The starting design is a 75-residue helical minibinder that lays its first and third helices against an HPt domain-containing protein from a Flavobacteriales bacterium.

Target: MPQRHTDLSTLDRLFKGNRAQVVQWVQLYLEEAPGLFQRVEACLAKGDTDGLRAAAHELRPQAHYLGSARMLELLGLIGNCAGRAGASACTVAVGELLELGRRITAELKADVLGG

Starting binder: SRRERREEARFLLDQIAIYARRVSGNPRLARAFRRLYERVARRGEDLDDDEIRDLQEELIDLIEAARRERRRAAR

Computed backbone of the complex, before any changes:
């Protein structure tokens, strides 16, 4: 059974039912997020703790507006884990984040862009 | 609630800061994002839901301007 990974009610309330603005926001996310996820992955591979924390921080508002409590949770875990134990300690959480990011991208393309 | 408005203002500030950095090569756009950031930060917890909505609409307009500028520069 497909599970919904997003809850766009925050965007719906923000834009008062203006669907075009919700679509525009989602299109921006789809343009920008792959670079952020690639940076997360690259920082983990390099052991770049400061870079990993910065990339995770940049994803936080995206997760908020997408209504993904799980993404916010993972980003918090990554930020704390990297700060306390370094980037390599975040391998599992980053793996889960990247998989969730792929599922969200597919969900948005299907459900928001009609595609 | 005031807690919910504080969290929303924080996410708005984080979003604005991200775009200000992404347009740093265009001083006019960078200044526009920074002015929006300062307006949100000055009000902080005192922003109400209508003000947050208006500020988010302004942010969307600036993001669209930044996207148009990137397309022009790419030509």
């Amino acid at each position: 059974m497909p599970q919904r990974h997003t809850d766009l009610s925050t965007l719906d309330r923000l834009f008062k039912g203006n669907r075009a603005q919700v679509v525009q926001w989602v299109q921006l996310y789809l343009e920008e997020a792959p670079g952020l996820f690639q940076r997360v992955e690259a920082c983990l591979a390099k052991g770049d703790t400061d870079g990993l924390r910065a990339a995770a921080h940049e994803l936080r508002p995206q997760a908020h507006y997408l209504g993904s409590a799980r993404m916010l949770e993972l980003l918090g875990l990554i930020g704390n884990c990297a700060g306390r134990a370094g980037a390599s300690a975040c391998t599992v959480a980053v793996g889960e984040l990247l998989e969730l990011g792929r599922r969200i991208t597919a969900e948005l393309k299907a459900d928001v862009l009609g595609g | 609630s005031r807690r919910e408005r504080r969290e929303e203002a924080r996410f708005l500030l984080d979003q604005i800061a991200i775009y200000a950095r992404r347009v740093s090569g265009n001083p006019r756009l960078a200044r526009a994002f920074r002015r929006l950031y300062e307006r949100v930060a000055r009000r902080g917890e005192d922003l109400d839901d209508d003000e947050i909505r208006d500020l988010q609409e302004e942010l969307i307009d600036l993001i669209e301007a930044a996207r148009r500028e990137r397309r022009r520069a790419a030509r």

None of these binders was made or tested; all structures and binding effects are computed predictions.

On binder helix 1, Glu8 hydrogen-bonds to target His64 and Tyr65, Phe11 rests against target Arg60 and His64, and Arg22 forms salt bridges with target Glu32 and Glu58. On helix 3, Gln56, Ile60 and Ile63 meet target Leu14, Phe15 and Leu28, respectively. Each variant is built from and compared with the reference, the best design so far, initially this one.

Q: Evaluate D14Q+R67K: better binder, worse binder, or equivalent?

A: Predicted equivalent, so the reference stands. Binder Asp14 forms a salt bridge with target Arg60; glutamine trades it for a hydrogen bond to target Tyr65. Lys67 keeps the arginine's salt bridge to target Glu31 but leaves target Leu28. These exchanges may roughly balance.

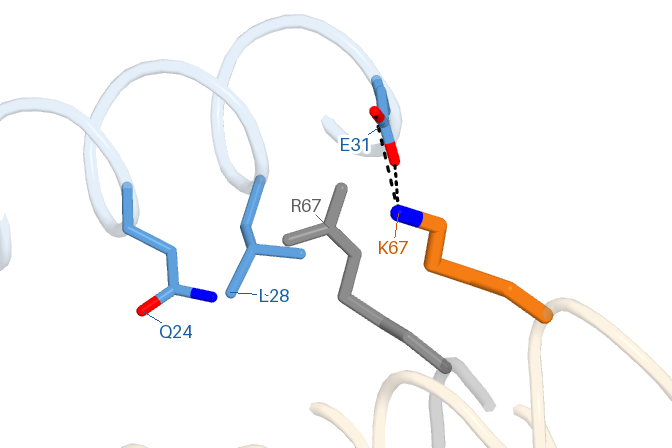
R67K near target Gln24, Leu28 and Glu31, with the old side chain gray, the new one orange and target residues blue. Dashes in these pictures mark polar contacts in a single prediction; the text follows the consensus of the predictions, so the two can differ.

Q: Would you say L12V+R70W is a gain or a loss for binding?

A: Seemingly a wash in the prediction, and neither mutation is kept. Binder Leu12 only grazes target Tyr65, and valine makes no lasting contact. Arg70 brushes target Glu31 and Glu32, whereas tryptophan lies against target Leu28 in a shifted pose.

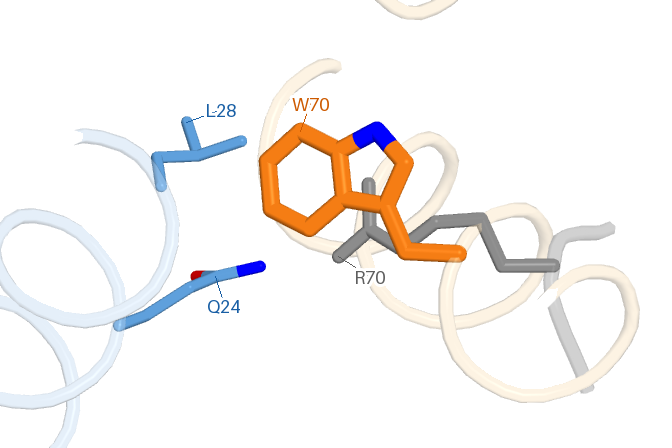
R70W near target Gln24 and Leu28, with the old binder overlaid on the new pose.

Q: Does Q15E+R22N reduce how well the binder holds onto the target?

A: No, the predicted hold is about the same, and the reference stays. Binder position 15 moves from target Pro61 to Tyr65 and hydrogen-bonds to target Trp25. Asn22 replaces the arginine's salt bridges with a hydrogen bond to target Glu32. The new contacts may offset the lost charge pairing.

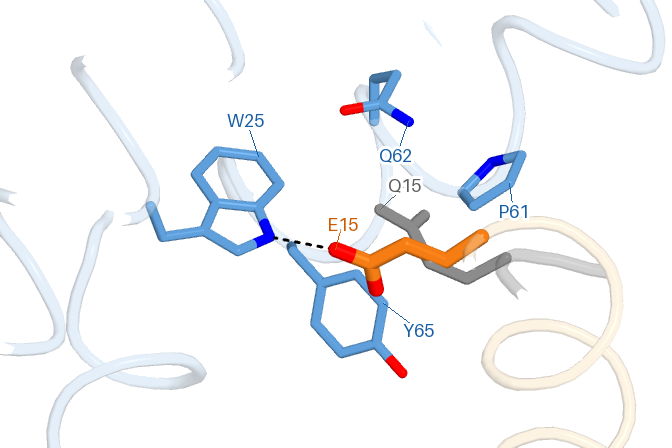
Q15E among target Trp25, Pro61, Gln62 and Tyr65.

Q: Is Y19K+I63V better, worse, or the same as the reference?

A: Worse in predicted binding, so it is dropped. Binder Tyr19 and Ile63 both lean on target Leu28. A charged lysine and a shorter valine plausibly cover that hydrophobic side chain less well, but the variant cannot be placed reliably, so its contacts are unknown.

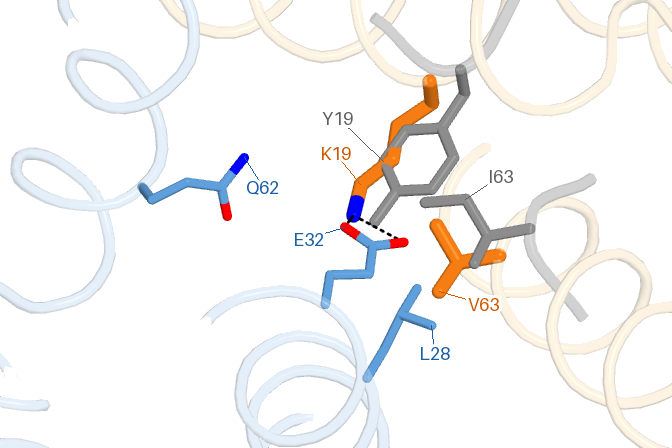
Y19K+I63V with target Leu28, Glu32 and Gln62.

Q: Evaluate E8D+R22Y: better, worse, or equivalent?

A: Equivalent, as modelled, and not retained. The pose shifts, and binder Asp8 pairs with target Arg13 in place of the hydrogen bonds to His64 and Tyr65. Tyr22 gives up the salt bridges and lies against target Leu28 and Glu32, while binder Ile63 loses Leu28.

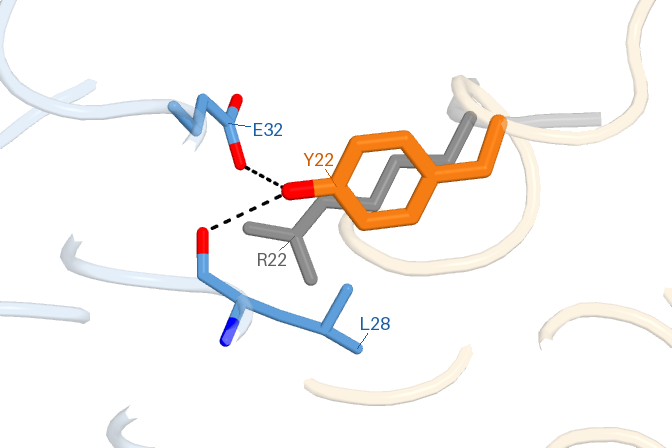
R22Y beside target Leu28 and Glu32, with the old binder overlaid on the new pose.

Q: In your view, is Q15I+R22W a gain or a loss?

A: Seemingly neither, by prediction, so the reference is unchanged. The binder repositions, with Ile15 against target Trp25 where glutamine met Pro61. Trp22 still touches target Glu32 but cannot form salt bridges. Added nonpolar contact may compensate.

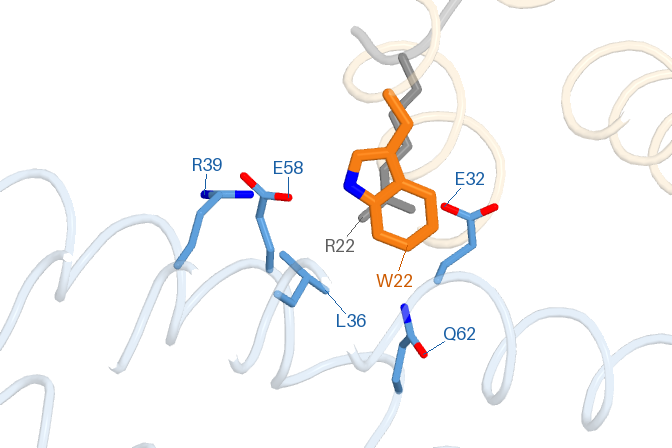
R22W with target Glu32, Leu36, Arg39, Glu58 and Gln62.

Q: May I ask whether L12D+R22M reduces the binder's hold?

A: Yes, the predicted hold is reduced, and the pair is discarded. Methionine cannot reproduce binder Arg22's pairing with target Glu32 and Glu58, and aspartate puts a charge where Leu12 skims target Tyr65. Either could hurt, and no dependable pose is available to decide.

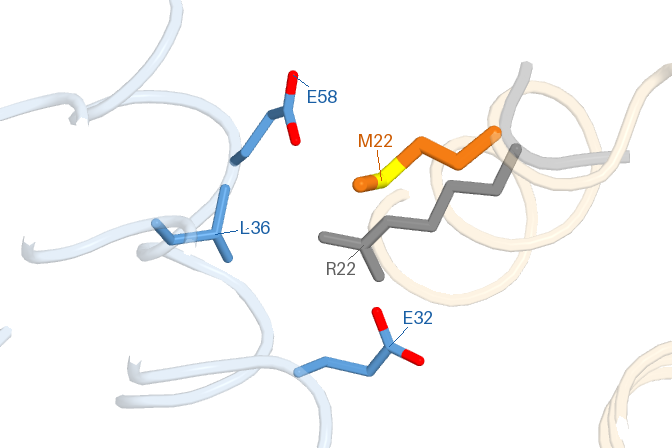
R22M near target Glu32, Leu36 and Glu58, with the variant overlaid on the earlier pose.

Q: Does F11V+D14E bind better than, worse than, or the same as the reference?

A: About the same in the prediction, and it is not adopted. Valine removes the ring that meets target Arg60 and His64, while glutamate keeps the charge that pairs binder Asp14 with target Arg60. The variant's placement is uncertain, so this is weak evidence that the ring is dispensable.

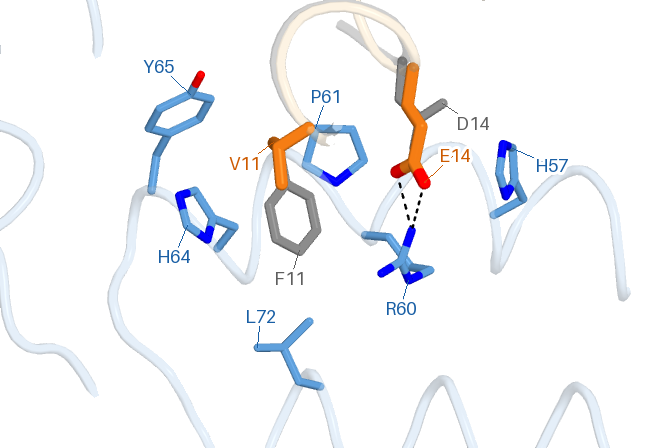
F11V+D14E with target His57, Arg60, Pro61, His64, Tyr65 and Leu72.

Q: Evaluate L12M+Q56A: better binder, worse binder, or equivalent?

A: A far better binder, by prediction, and it becomes the reference. Where binder Leu12 hardly reaches target Tyr65, Met12 makes a backbone hydrogen bond with it. Ala56 surrenders the glutamine's hydrogen bond to that tyrosine but nestles against target Phe15 as well as Leu14. Binder Leu59 now meets target Trp25, and binder Tyr19 hydrogen-bonds to target Glu32. A small nonpolar residue may let helix 3 settle onto this hydrophobic patch, though neither mutation can be credited alone.

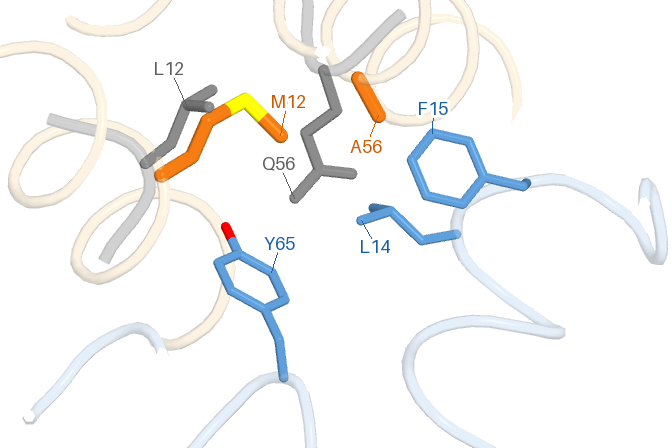
L12M+Q56A with target Leu14, Phe15 and Tyr65.

Q: Would you call I63L a gain or a loss for binding?

A: A predicted gain, and it is carried forward. Isoleucine and leucine at binder position 63 both contact target Trp25 and Leu28, so the partners alone do not explain it. Moving the branch away from the backbone may improve the fit, and leucine generally suits helices better. Elsewhere, binder Glu8, Phe11 and Arg67 add packing against target Leu14, Pro61 and Glu31, respectively.

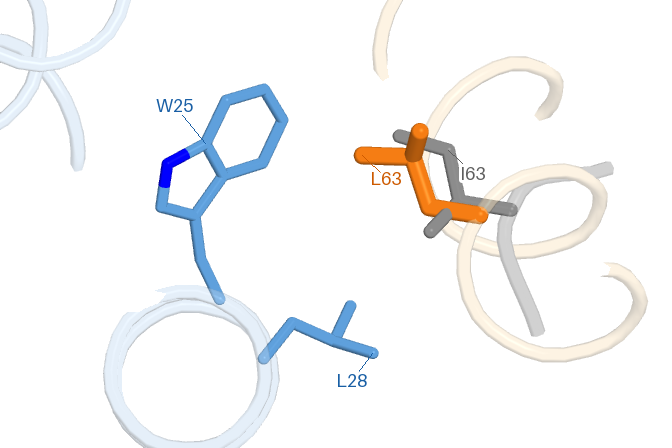
I63L beside target Trp25 and Leu28.

Q: Does L63T+R67K reduce how well the binder holds on?

A: Yes, the predicted hold is greatly reduced, and the reference stays. Small, polar Thr63 keeps target Leu28 but loses Trp25. Lys67 retains the salt bridge to target Glu31 but leaves Leu28, and binder Arg71 loses its own bridge to Glu31. R67K appeared earlier in a neutral pair, which casts suspicion on the threonine without isolating it.

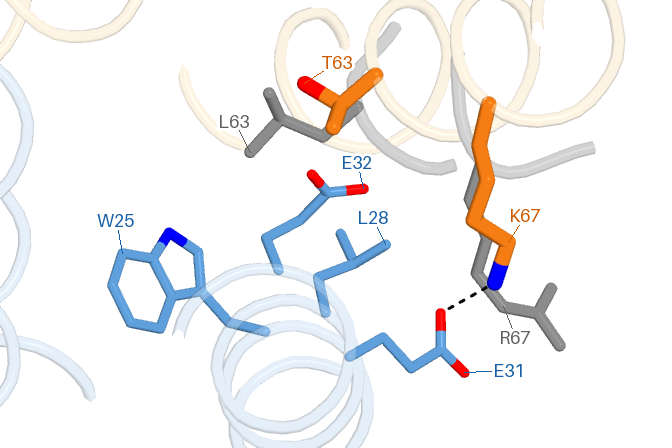
L63T+R67K with target Trp25, Leu28, Glu31 and Glu32.

Q: Can you tell me whether D54N+E57D is better, worse, or the same as the reference?

A: Far worse, as computed, and it is set aside. Binder position 54 has no stable target contact either way, and Asp57 loses only a glancing touch on target Phe15 and Gln21. Yet the pose shifts, with binder Glu8 abandoning target His64 and Tyr65 for Lys16. Contacts at the mutated positions do not explain so large an effect.

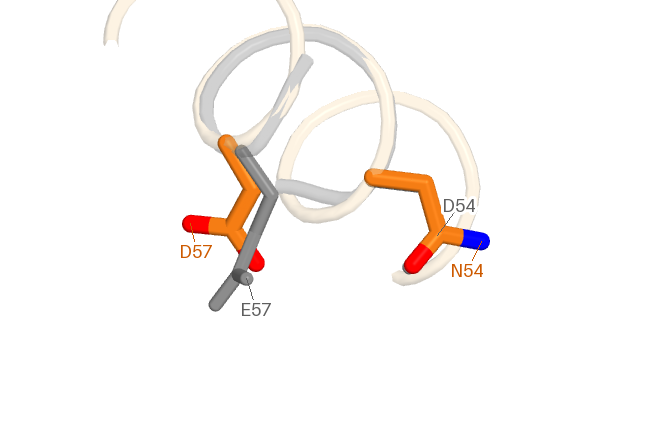
D54N+E57D, with the old binder overlaid on the new pose and no target residue near enough to draw.

Q: Evaluate R22Q: better, worse, or equivalent?

A: Predicted worse, so binder Arg22 stays. Its salt bridges to target Glu32 and Glu58 give way to a faint contact with Glu58, although binder Gln15 gains a hydrogen bond to target Gln62. The charge pairing probably helps here. The neutral results with asparagine, tyrosine and tryptophan come from an earlier reference, and each has a second mutation and a remaining contact with target Glu32 that might compensate.

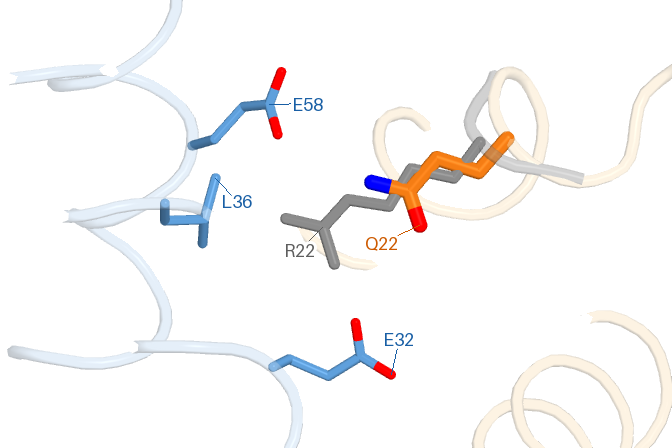
R22Q near target Glu32, Leu36 and Glu58.

Q: Is A56K+E64P a gain or a loss, in your view?

A: A large predicted loss, and it is dropped. Binder Ala56 sits against target Leu14 and Phe15; lysine instead hydrogen-bonds to the Leu14 backbone and brings its positive charge near target Lys16. Pro64 loses light contact with target Gln24 and Leu28 and may distort helix 3. The pose moves, and binder Glu8 parts from target His64 and Tyr65. Either mutation could be responsible.

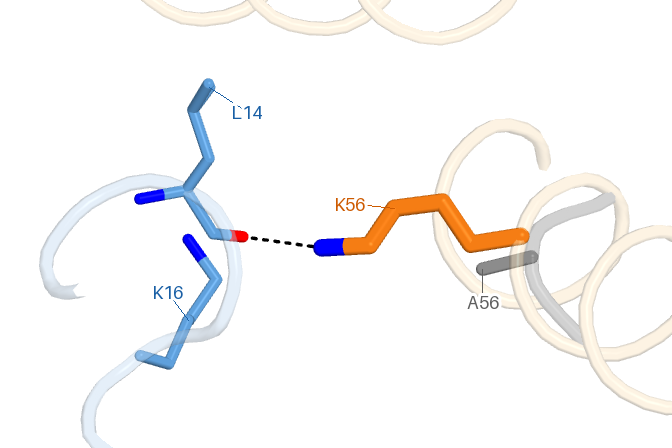
A56K near target Leu14 and Lys16, with the old binder overlaid on the new pose.

Q: Does I60K+L63I reduce the binder's hold on the target?

A: Yes, the modelled hold falls sharply, and neither is kept. Lys60 preserves the isoleucine's contacts with target Phe15 and Trp25 and hydrogen-bonds to target Gln24, but a charge in these largely nonpolar surroundings may be costly. Ile63 undoes the earlier favorable mutation and here loses target Trp25.

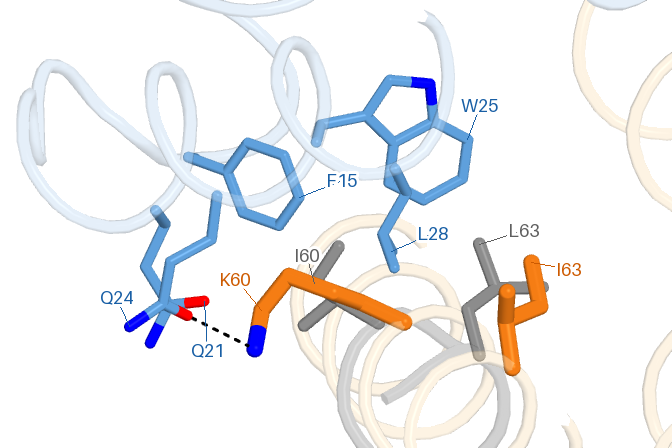
I60K+L63I with target Phe15, Gln21, Gln24, Trp25 and Leu28.

Q: Is L59Y+R71D better, worse, or the same for binding?

A: Far worse in the prediction, leaving the reference in place. Binder Leu59 rests on target Trp25, and Arg71 pairs with target Glu31. Tyrosine may crowd the tryptophan and aspartate may repel the glutamate, but the variant has no trustworthy pose to confirm either idea.

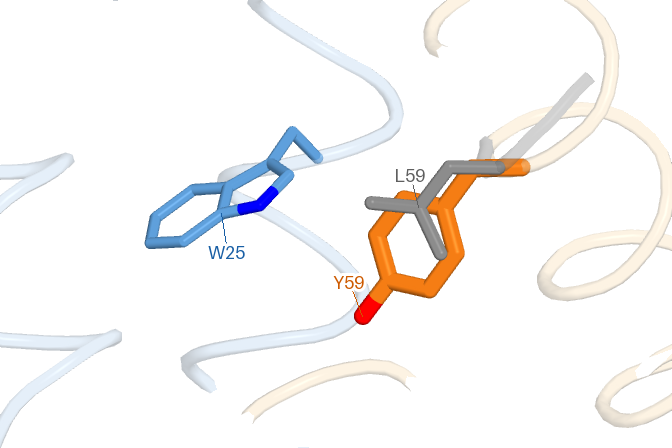
L59Y beside target Trp25.

Q: Evaluate A56G+R71Y: better binder, worse binder, or equivalent?

A: Predicted to be a far worse binder, and rejected. Without alanine's methyl group, binder Gly56 scarcely reaches target Leu14 and Phe15, and glycine may also loosen the helix. Tyr71 exchanges the salt bridge to target Glu31 for a hydrogen bond. Binder Glu8 and Phe11 also lose their packing against target Leu14 and Pro61, respectively. Both mutations may contribute.

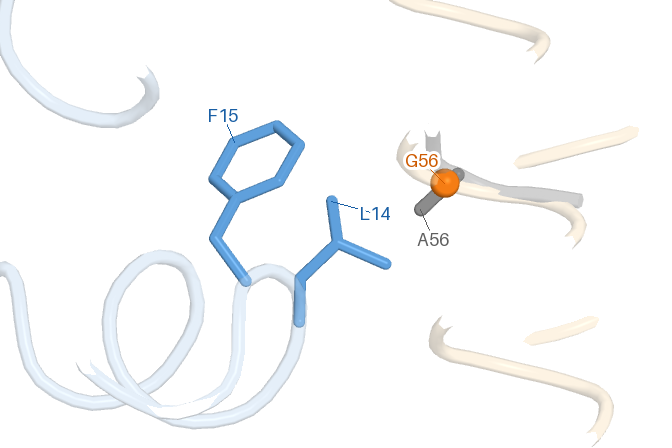
A56G beside target Leu14 and Phe15.

Q: Would you say E4R+R67H is a gain or a loss for binding?

A: A predicted gain, and it becomes the reference. Binder His67 keeps the arginine's packing against target Leu28 and Glu31, adds Glu32, and replaces the Glu31 salt bridge with a hydrogen bond. Binder Arg22 and Arg71 add packing against target Glu32 and Glu31, respectively. Position 4, previously without lasting contact, now puts a positive charge near target Arg13. That looks unhelpful, making histidine the likelier contributor, but the two are not tested separately.

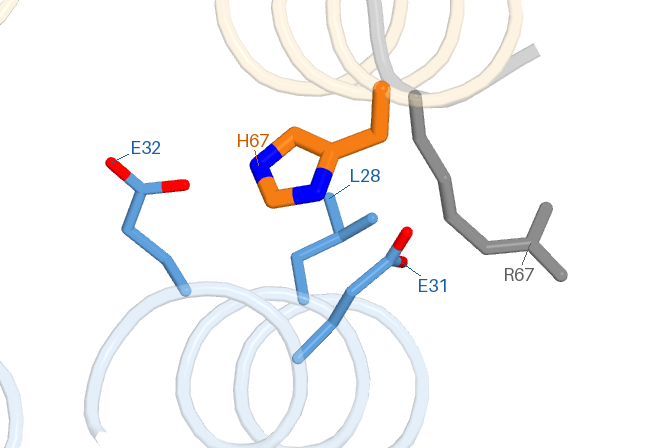
R67H with target Leu28, Glu31 and Glu32.

The best design overall carries E4R+L12M+Q56A+I63L+R67H. It has a confidently modelled interface and is predicted to bind far better than the start.

Final binder: SRRRRREEARFMLDQIAIYARRVSGNPRLARAFRRLYERVARRGEDLDDDEIRDLAEELIDLLEAAHRERRRAAR

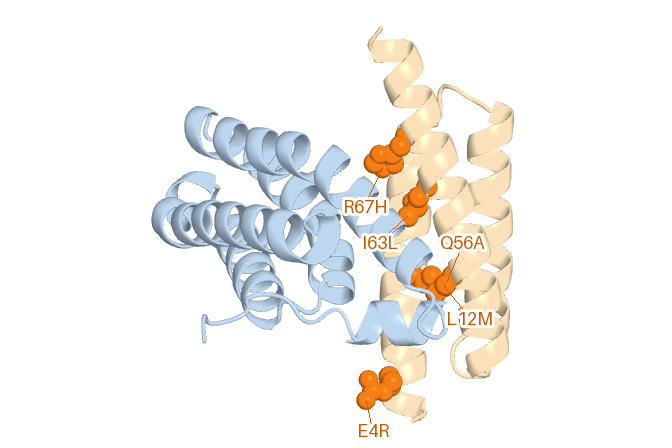
The final complex, with the target pale blue, the binder pale orange and side chains that differ from the start as orange spheres.

The predictions favor a well-fitted nonpolar face on binder helix 3, laid across target Leu14, Phe15 and Trp25. That means small alanine at 56, leucine at 59, isoleucine at 60 and leucine at 63, where the advantage over isoleucine is shown by a single mutation. Farther along, binder His67, Arg70 and Arg71 offer hydrogen bonding and positive charge to target Glu31 and Glu32.

On helix 1, the favored arrangement has Glu8 hydrogen-bonded to target His64 and Tyr65, Met12 beside that tyrosine, and hydrophobic Phe11 and Ile18 around target Pro61. Arginine at binder position 22 bridges target Glu32 and Glu58 and is preferred to glutamine, although several paired mutations on this helix are tolerated in the starting design.

The largest predicted losses all involve helix 3. They come from paired mutations, so individual blame is uncertain, but they argue against lysine or glycine at 56, a bulky ring at 59, charge at 60, a smaller or polar residue at 63, proline at 64, and removing the positive charge at 71. Even Asp54 and Glu57, at the margin of the interface, are best preserved, since conservative changes there displace the modelled binder.